Editing an antibody against a Nocardioides winged helix-turn-helix protein

The target is a winged helix-turn-helix domain-containing protein from Nocardioides, possibly just one domain of it: MLAVQDVRLDPTSRQVWRGDREIRLSRKEFQLLHALMARPGDIVTRGELMADVWQTSFYTNSKTIDVHLGWLRRKLGDDPRKPTLITTHRGRGLRFEPVGDPVAR

The starting antibody Fv, numbered sequentially along each chain, is: VH: QVQLQQSGAELVKPGASVKLSCKASGYDFTWFAIHWVKQRPGQGLEWIGEIDPRNGVTNYNQIFEGKATLTVDKSSTTAYLQLSSLTSEDSAVYYCARLDDDTKSLAYWGQGTSVTVSS VL: DIVMTQSPSSLTVTAGEKVTMTCKSSQSLYRSDYGINFLTWYQQIPGQPPKLLIYWASNRYSGVPDRFTGSGSGTDFTLTISSVQAEDLAVYYCQNYSQKPITFGVGTKLELK

A model of the two together, with the target as the first chain:
Amino acid sequence: MLAVQDVRLDPTSRQVWRGDREIRLSRKEFQLLHALMARPGDIVTRGELMADVWQTSFYTNSKTIDVHLGWLRRKLGDDPRKPTLITTHRGRGLRFEPVGDPVAR
Amino acid sequence: QVQLQQSGAELVKPGASVKLSCKASGYDFTWFAIHWVKQRPGQGLEWIGEIDPRNGVTNYNQIFEGKATLTVDKSSTTAYLQLSSLTSEDSAVYYCARLDDDTKSLAYWGQGTSVTVSS
Amino acid sequence: DIVMTQSPSSLTVTAGEKVTMTCKSSQSLYRSDYGINFLTWYQQIPGQPPKLLIYWASNRYSGVPDRFTGSGSGTDFTLTISSVQAEDLAVYYCQNYSQKPITFGVGTKLELK
């Protein structure tokens, strides 16, 4: 069981929650989230994500990662314009934030 | 290899019900929704709805609510489309389909099942 | 619901000719949060199920020949076949995947001679 902020992910049952709400993810969305939540606070490079989730070193189309990130953010309720869960670090990769926005929730 | 194998053609009377099957193989059935699409003779394609095989949750096109019922049997990796109160408007080929993992476009299709409603 | 309008309804062409067909949507299929136009093209050969041809308006699916090109954005989309082959005789459908219900155009039928 991985838990960061109010997101929980169980690799065995393939279940994901945002707070008390269970989130049904596609296979690629789940694998993307799992790769990020396994290293909270670390930047995971796009090359690492392509290798780990898409299992290829040839896949240079970064649009694939970004489309699945968009679907994942929507399902998690993570505003793509001001994300508090998964942040994009241009030229470096993606990070699952270990702490959320300080706004009261 | 992903395969969706559909049940055979149906000849049915108006007012009856019919249950069509779609047997999935070559992948983990519980990862992907099964979609259903209707095609009347010489006409285009209409999306009926989808079912999530893990939890049985459905999403219907509004025009098929009350007409179509989607179910799954996880143990046989089979999805079902039940059509009720059949009329001549229900005479069509019915396809089951699954999304591509990356693009979420309908990449895998069954061969179709022809339903003929005759008086 | 998003209405998909295809034109022309049919085309008769000579093998080797360039073919262009259009698809218009009643609402934009562009999703700015993804940077993608959620427009899909299918090929349906008579007696067969539809086959995925183009996804995200302009990307060829695996195994699709280079002569097929998708283009366009927003509400206006085009499928082009640069040199029609005999095996390209089919009905071509565009499909909205931007929102549900998923909706299809009525198709463009391609015939030779």

The structures and binding effects described here, however plausible, are computed rather than measured.

What does heavy-chain R54Q do to a CDR-H2 arginine that hydrogen-bonds to the backbone of target R14 and lies against target R24? Predicted binding is about unchanged, and the parent sequence stays. Glutamine still rests on R24, so relief from charge repulsion may offset the lost hydrogen bond.

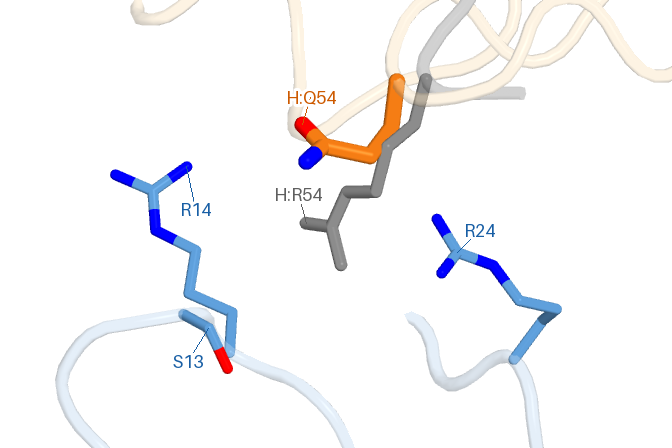
Heavy-chain R54Q beside target S13, R14 and R24, with the old side chain gray, the new one orange and target residues blue. In every panel, a dashed line is a polar contact in that particular model; the text counts only contacts that most of the models share.

Heavy-chain F32, in CDR-H1, leans on target R27, so how does F32V fare? Computed binding goes down sharply, and the edit is dropped. The model cannot place this candidate reliably. Valine is probably too short to replace the ring's broad contact with the arginine.

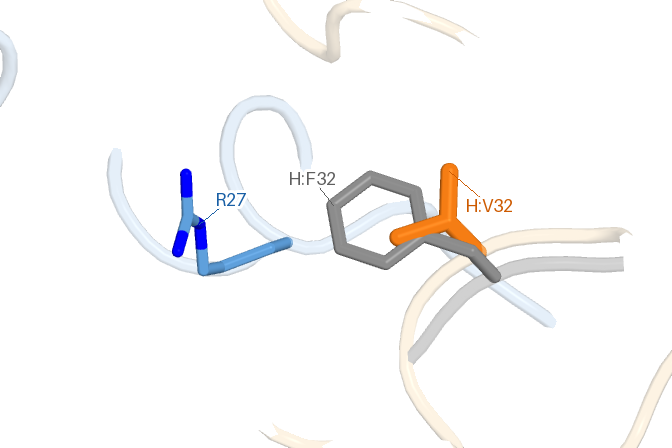
Heavy-chain F32V beside target R27.

Heavy-chain K104, in CDR-H3, forms a salt bridge with target E29 and lies against target W71, near K75. What follows from K104R? The modelled interaction gets stronger, and this candidate becomes the parent sequence. Arginine keeps those contacts and hydrogen-bonds to target S26, while heavy-chain D101 gains a bond to the backbone of target K28. Arginine's broader charged tip may engage E29 and S26 together more easily.

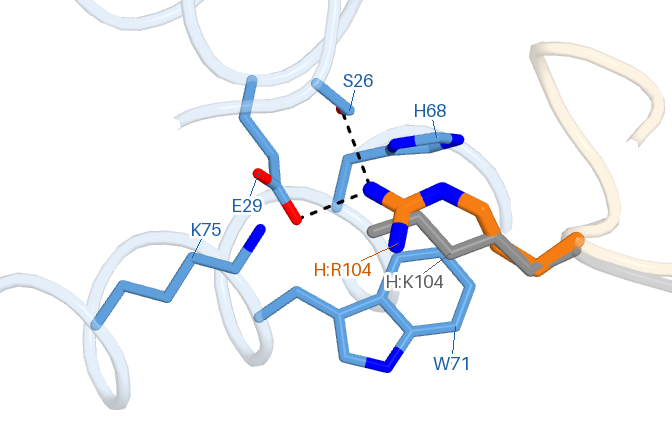
Heavy-chain K104R among target S26, E29, H68, W71 and K75.

What if light-chain Y55K replaces a framework tyrosine that hydrogen-bonds to target N61? Predicted binding is reduced, so tyrosine stays. Lysine finds no lasting partner, and both hydrogen bonds just gained disappear. Besides losing N61, the edit adds a positive charge, which may suit this basic target surface poorly.

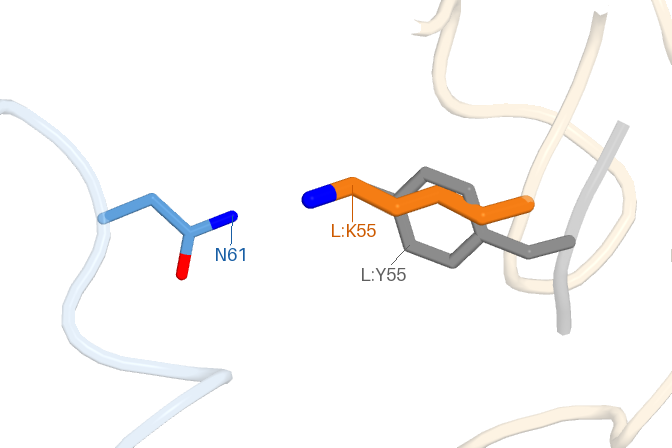
Light-chain Y55K beside target N61.

Heavy-chain D28, in CDR-H1, makes a salt bridge with target R14. How does D28T compare? It is predicted to be damaging and is set aside. Threonine only grazes R14, suggesting that a neutral hydroxyl cannot stand in for the negative charge.

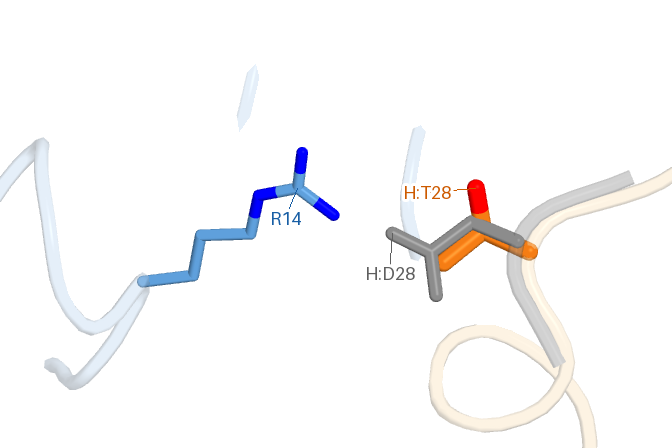
Heavy-chain D28T beside target R14.

And what about heavy-chain D28V, at the same salt bridge? This candidate is far less likely to bind, by the model, and aspartate remains. No dependable bound arrangement emerges. Valine resembles threonine in shape but lacks its hydroxyl, so losing polarity as well as charge may explain the steeper fall.

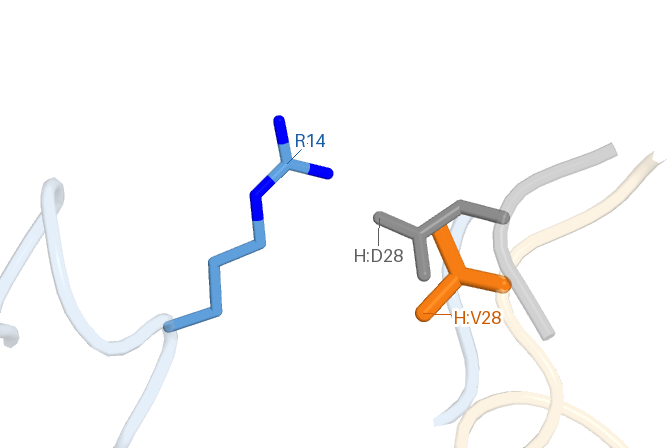
Heavy-chain D28V beside target R14.

In CDR-H3, heavy-chain D101 forms salt bridges with target R27 and K28 and bonds to the K28 backbone, while heavy-chain T103 just brushes target W71. What do D101W and T103M do together? The modelled interaction gets much weaker, and neither is kept. The complex is too uncertain to read. Putting a bulky ring in place of the well-paired acid is the likelier cause, though methionine may contribute.

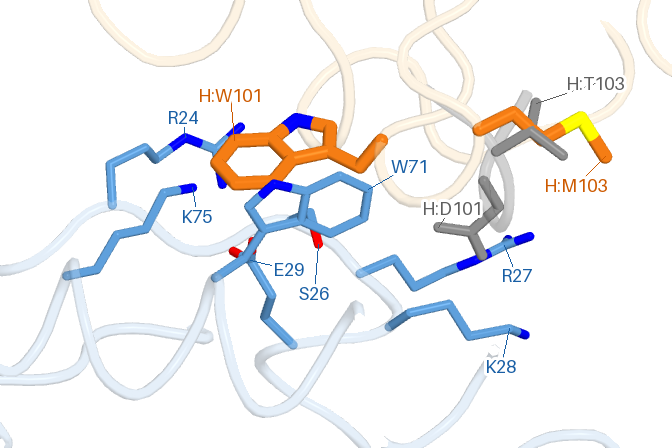
Heavy-chain D101W and T103M, laid onto the parent sequence's pose, near target R27, K28, E29 and W71.

Heavy-chain W31 nestles against target R14, S26, R27 and F30, whereas light-chain N59 hardly reaches target N61. What comes of combining W31E with N59L? Predicted binding is greatly reduced, and the parent sequence stands. The model settles on no trustworthy placement. Glutamate probably cannot replace tryptophan's wide surface, even beside two arginines, but the edits are not tested separately.

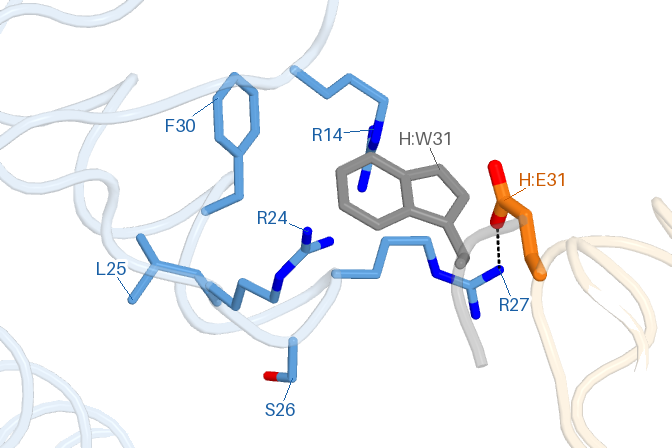
Heavy-chain W31E near target R14, S26, R27 and F30.

How does heavy-chain D101Y fare alongside light-chain N59T, changing the acid at target R27 and K28 and the faint contact with target N61? Computed binding goes down steeply, and both edits are discarded. There is no reliable structure to inspect. Two candidates now implicate the loss of D101, although each carries a second edit.

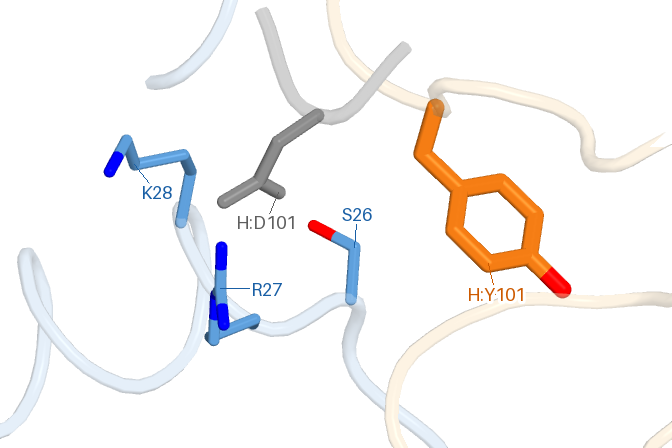
Heavy-chain D101Y, laid onto the parent sequence's pose, beside target S26, R27 and K28.

Light-chain R31 sits near the like-charged target R74, and light-chain Y55 bonds to target N61. What happens with R31K and Y55N? The pair is predicted to be tolerated, without displacing the parent sequence. Neither new residue holds a contact, while heavy-chain D102 gains a hydrogen bond to target H68. The lost N61 bond therefore may not explain Y55K by itself: lysine's charge could matter there, or R31K could be compensating here.

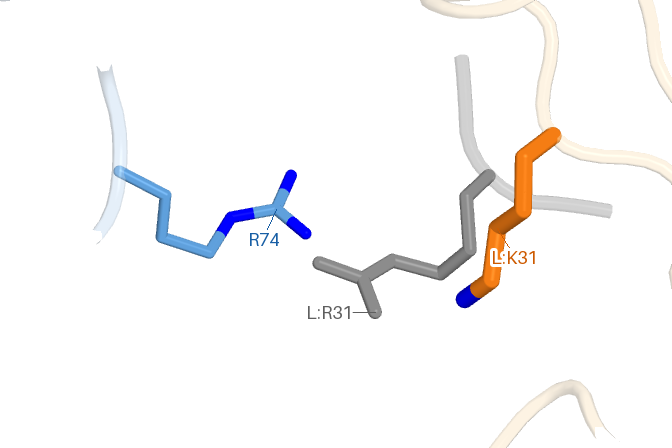
Light-chain R31K beside target R74.

In the current parent sequence, heavy-chain R54 contacts target R14 and R24 and also pairs with target E22, while light-chain I36 touches target K63 and V67. What is the effect of R54Y with I36V? Predicted binding is improved, and both edits carry forward. Tyrosine lies against R24, valine keeps isoleucine's partners, and light-chain F38 now reaches V67. A neutral ring may suit R24 better than another positive charge, and valine may make room for F38, but neither edit can claim the gain alone.

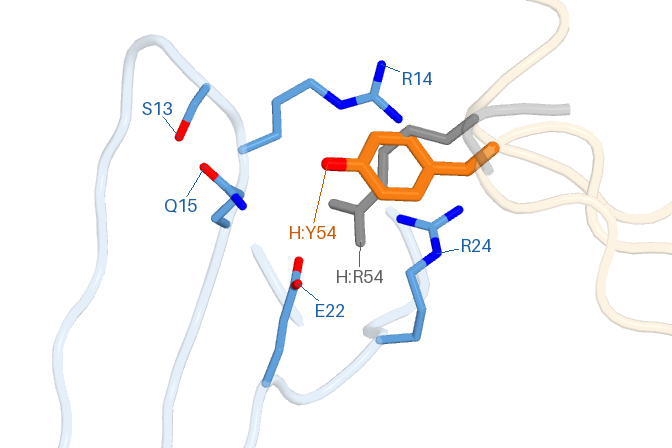
Heavy-chain R54Y near target R14, Q15, E22 and R24.

Heavy-chain Y54 now rests on target R24, and heavy-chain R104 engages target S26, E29 and W71. What if Y54R and R104K restore the starting residues? The modelled interaction gets far weaker, so both reversals are rejected. Arginine brings positive charge close to target R14 and R24, and heavy-chain D101 loses its salt bridge to target K28, either of which could contribute. Lysine keeps all three partners, so the S26 bond alone cannot explain arginine's earlier advantage at position 104.

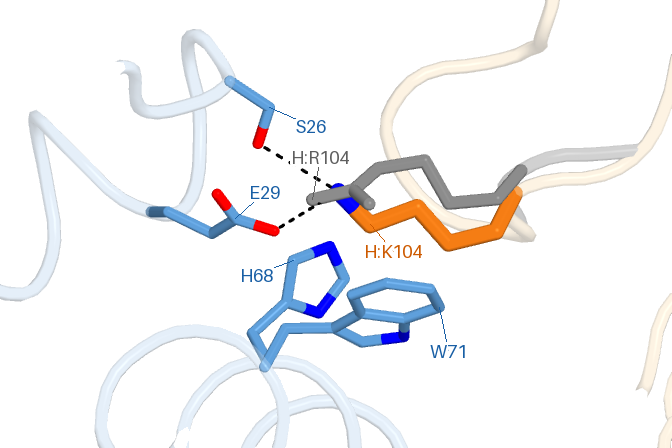
Heavy-chain R104K among target S26, E29, H68 and W71.

What does heavy-chain V57K do at a CDR-H2 position with no persistent target contact? Predicted binding is essentially unchanged, and valine is retained. Light-chain D33 gains a salt bridge with target R74, but the lysine itself engages nothing, which probably explains the indifference.

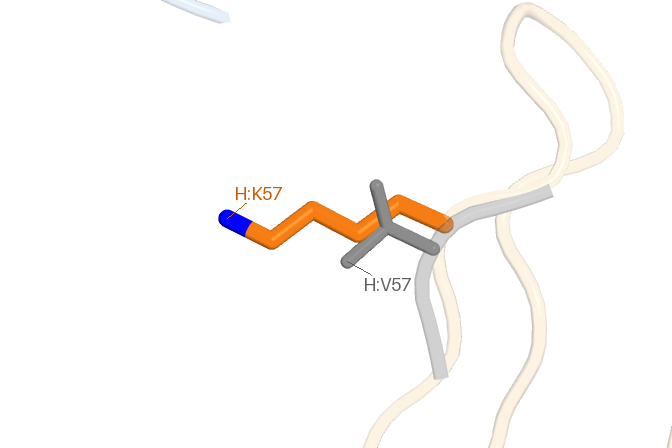
Heavy-chain V57K, with no target residue near enough to draw.

Returning to the ring against target R27, how does heavy-chain F32R behave? It is predicted to be severely damaging and is not adopted. The model finds no convincing complex. Repulsion from R27 is plausible, but since neutral valine also fares badly, loss of the aromatic ring is the simpler shared explanation.

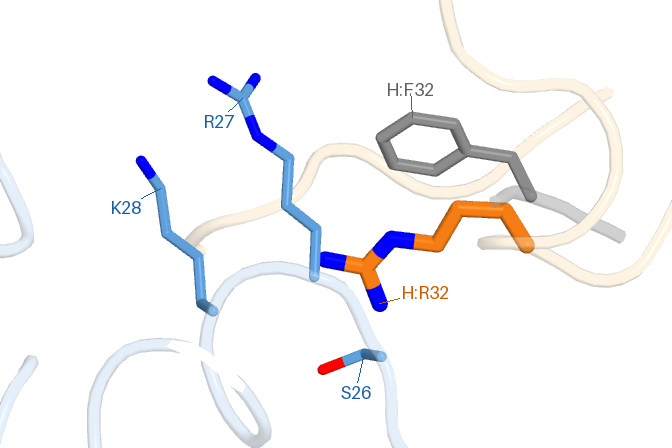
Heavy-chain F32R beside target S26, R27 and K28.

What happens when heavy-chain Y54W enlarges the ring lying on target R24? Computed binding stays about level, and the parent sequence keeps tyrosine. Tryptophan touches target R14 as well as R24, but the extra surface seems to add little.

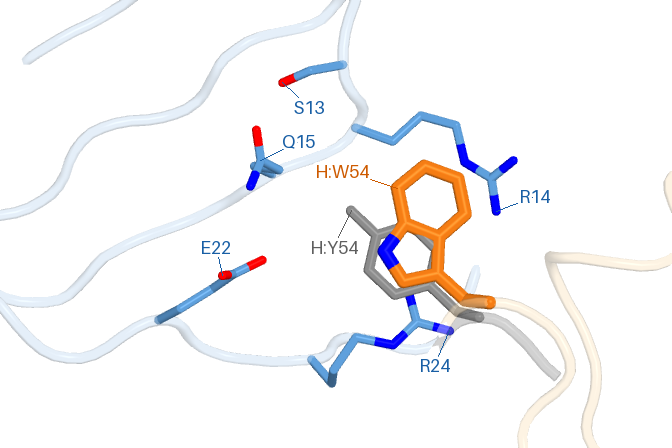
Heavy-chain Y54W near target R14, Q15, E22 and R24.

What does light-chain Y97K do at a CDR-L3 position with no persistent target contact? The edit is predicted to be advantageous and enters the parent sequence. Lysine makes no lasting contact either, and heavy-chain D101 loses its packing against target R27. The contacts do not explain this gain.

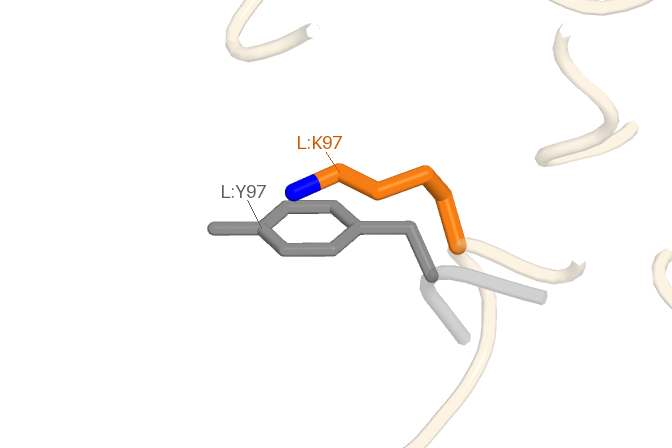
Light-chain Y97K, with no target residue near enough to draw.

The best design overall carries heavy-chain R54Y and K104R with light-chain I36V and Y97K. Its interface is confidently modelled, and predicted binding is greatly improved over the start. Its sequence is: VH: QVQLQQSGAELVKPGASVKLSCKASGYDFTWFAIHWVKQRPGQGLEWIGEIDPYNGVTNYNQIFEGKATLTVDKSSTTAYLQLSSLTSEDSAVYYCARLDDDTRSLAYWGQGTSVTVSS VL: DIVMTQSPSSLTVTAGEKVTMTCKSSQSLYRSDYGVNFLTWYQQIPGQPPKLLIYWASNRYSGVPDRFTGSGSGTDFTLTISSVQAEDLAVYYCQNKSQKPITFGVGTKLELK

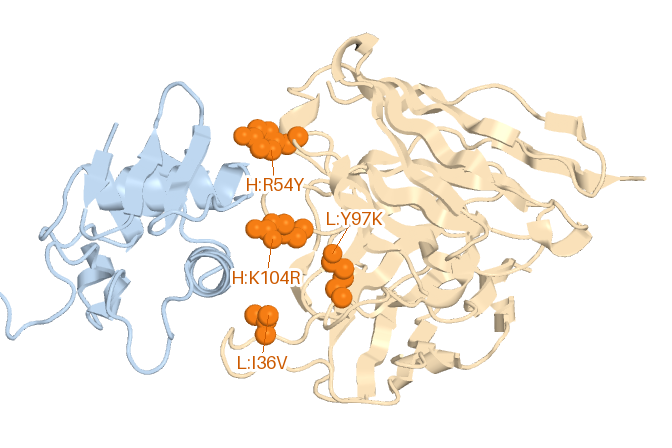
The whole final complex, with the target pale blue, the antibody pale orange and side chains that differ from the start as orange spheres.

Against this largely basic surface, the predictions favor acids that meet the target's positive charges and aromatic rings that lie along its arginines. The acids are heavy-chain D28 at target R14, heavy-chain D52 at target R24, and heavy-chain D101 and D102 at target R27 and K28, though D52 and D102 are never edited. The rings are heavy-chain W31 and F32 around target R27, with tyrosine or tryptophan at heavy-chain 54 against target R24. At heavy-chain 104, facing target E29 and W71, arginine is preferred to lysine.

Light-chain Y34, V36, F38 and W56 supply hydrophobic cover around target V67 and W71, and lysine is favored at light-chain 97 for reasons that remain unclear. The predictions argue against removing the charge of heavy-chain D28 or D101, trading heavy-chain W31 or F32 for small or charged residues, and placing lysine at light-chain 55.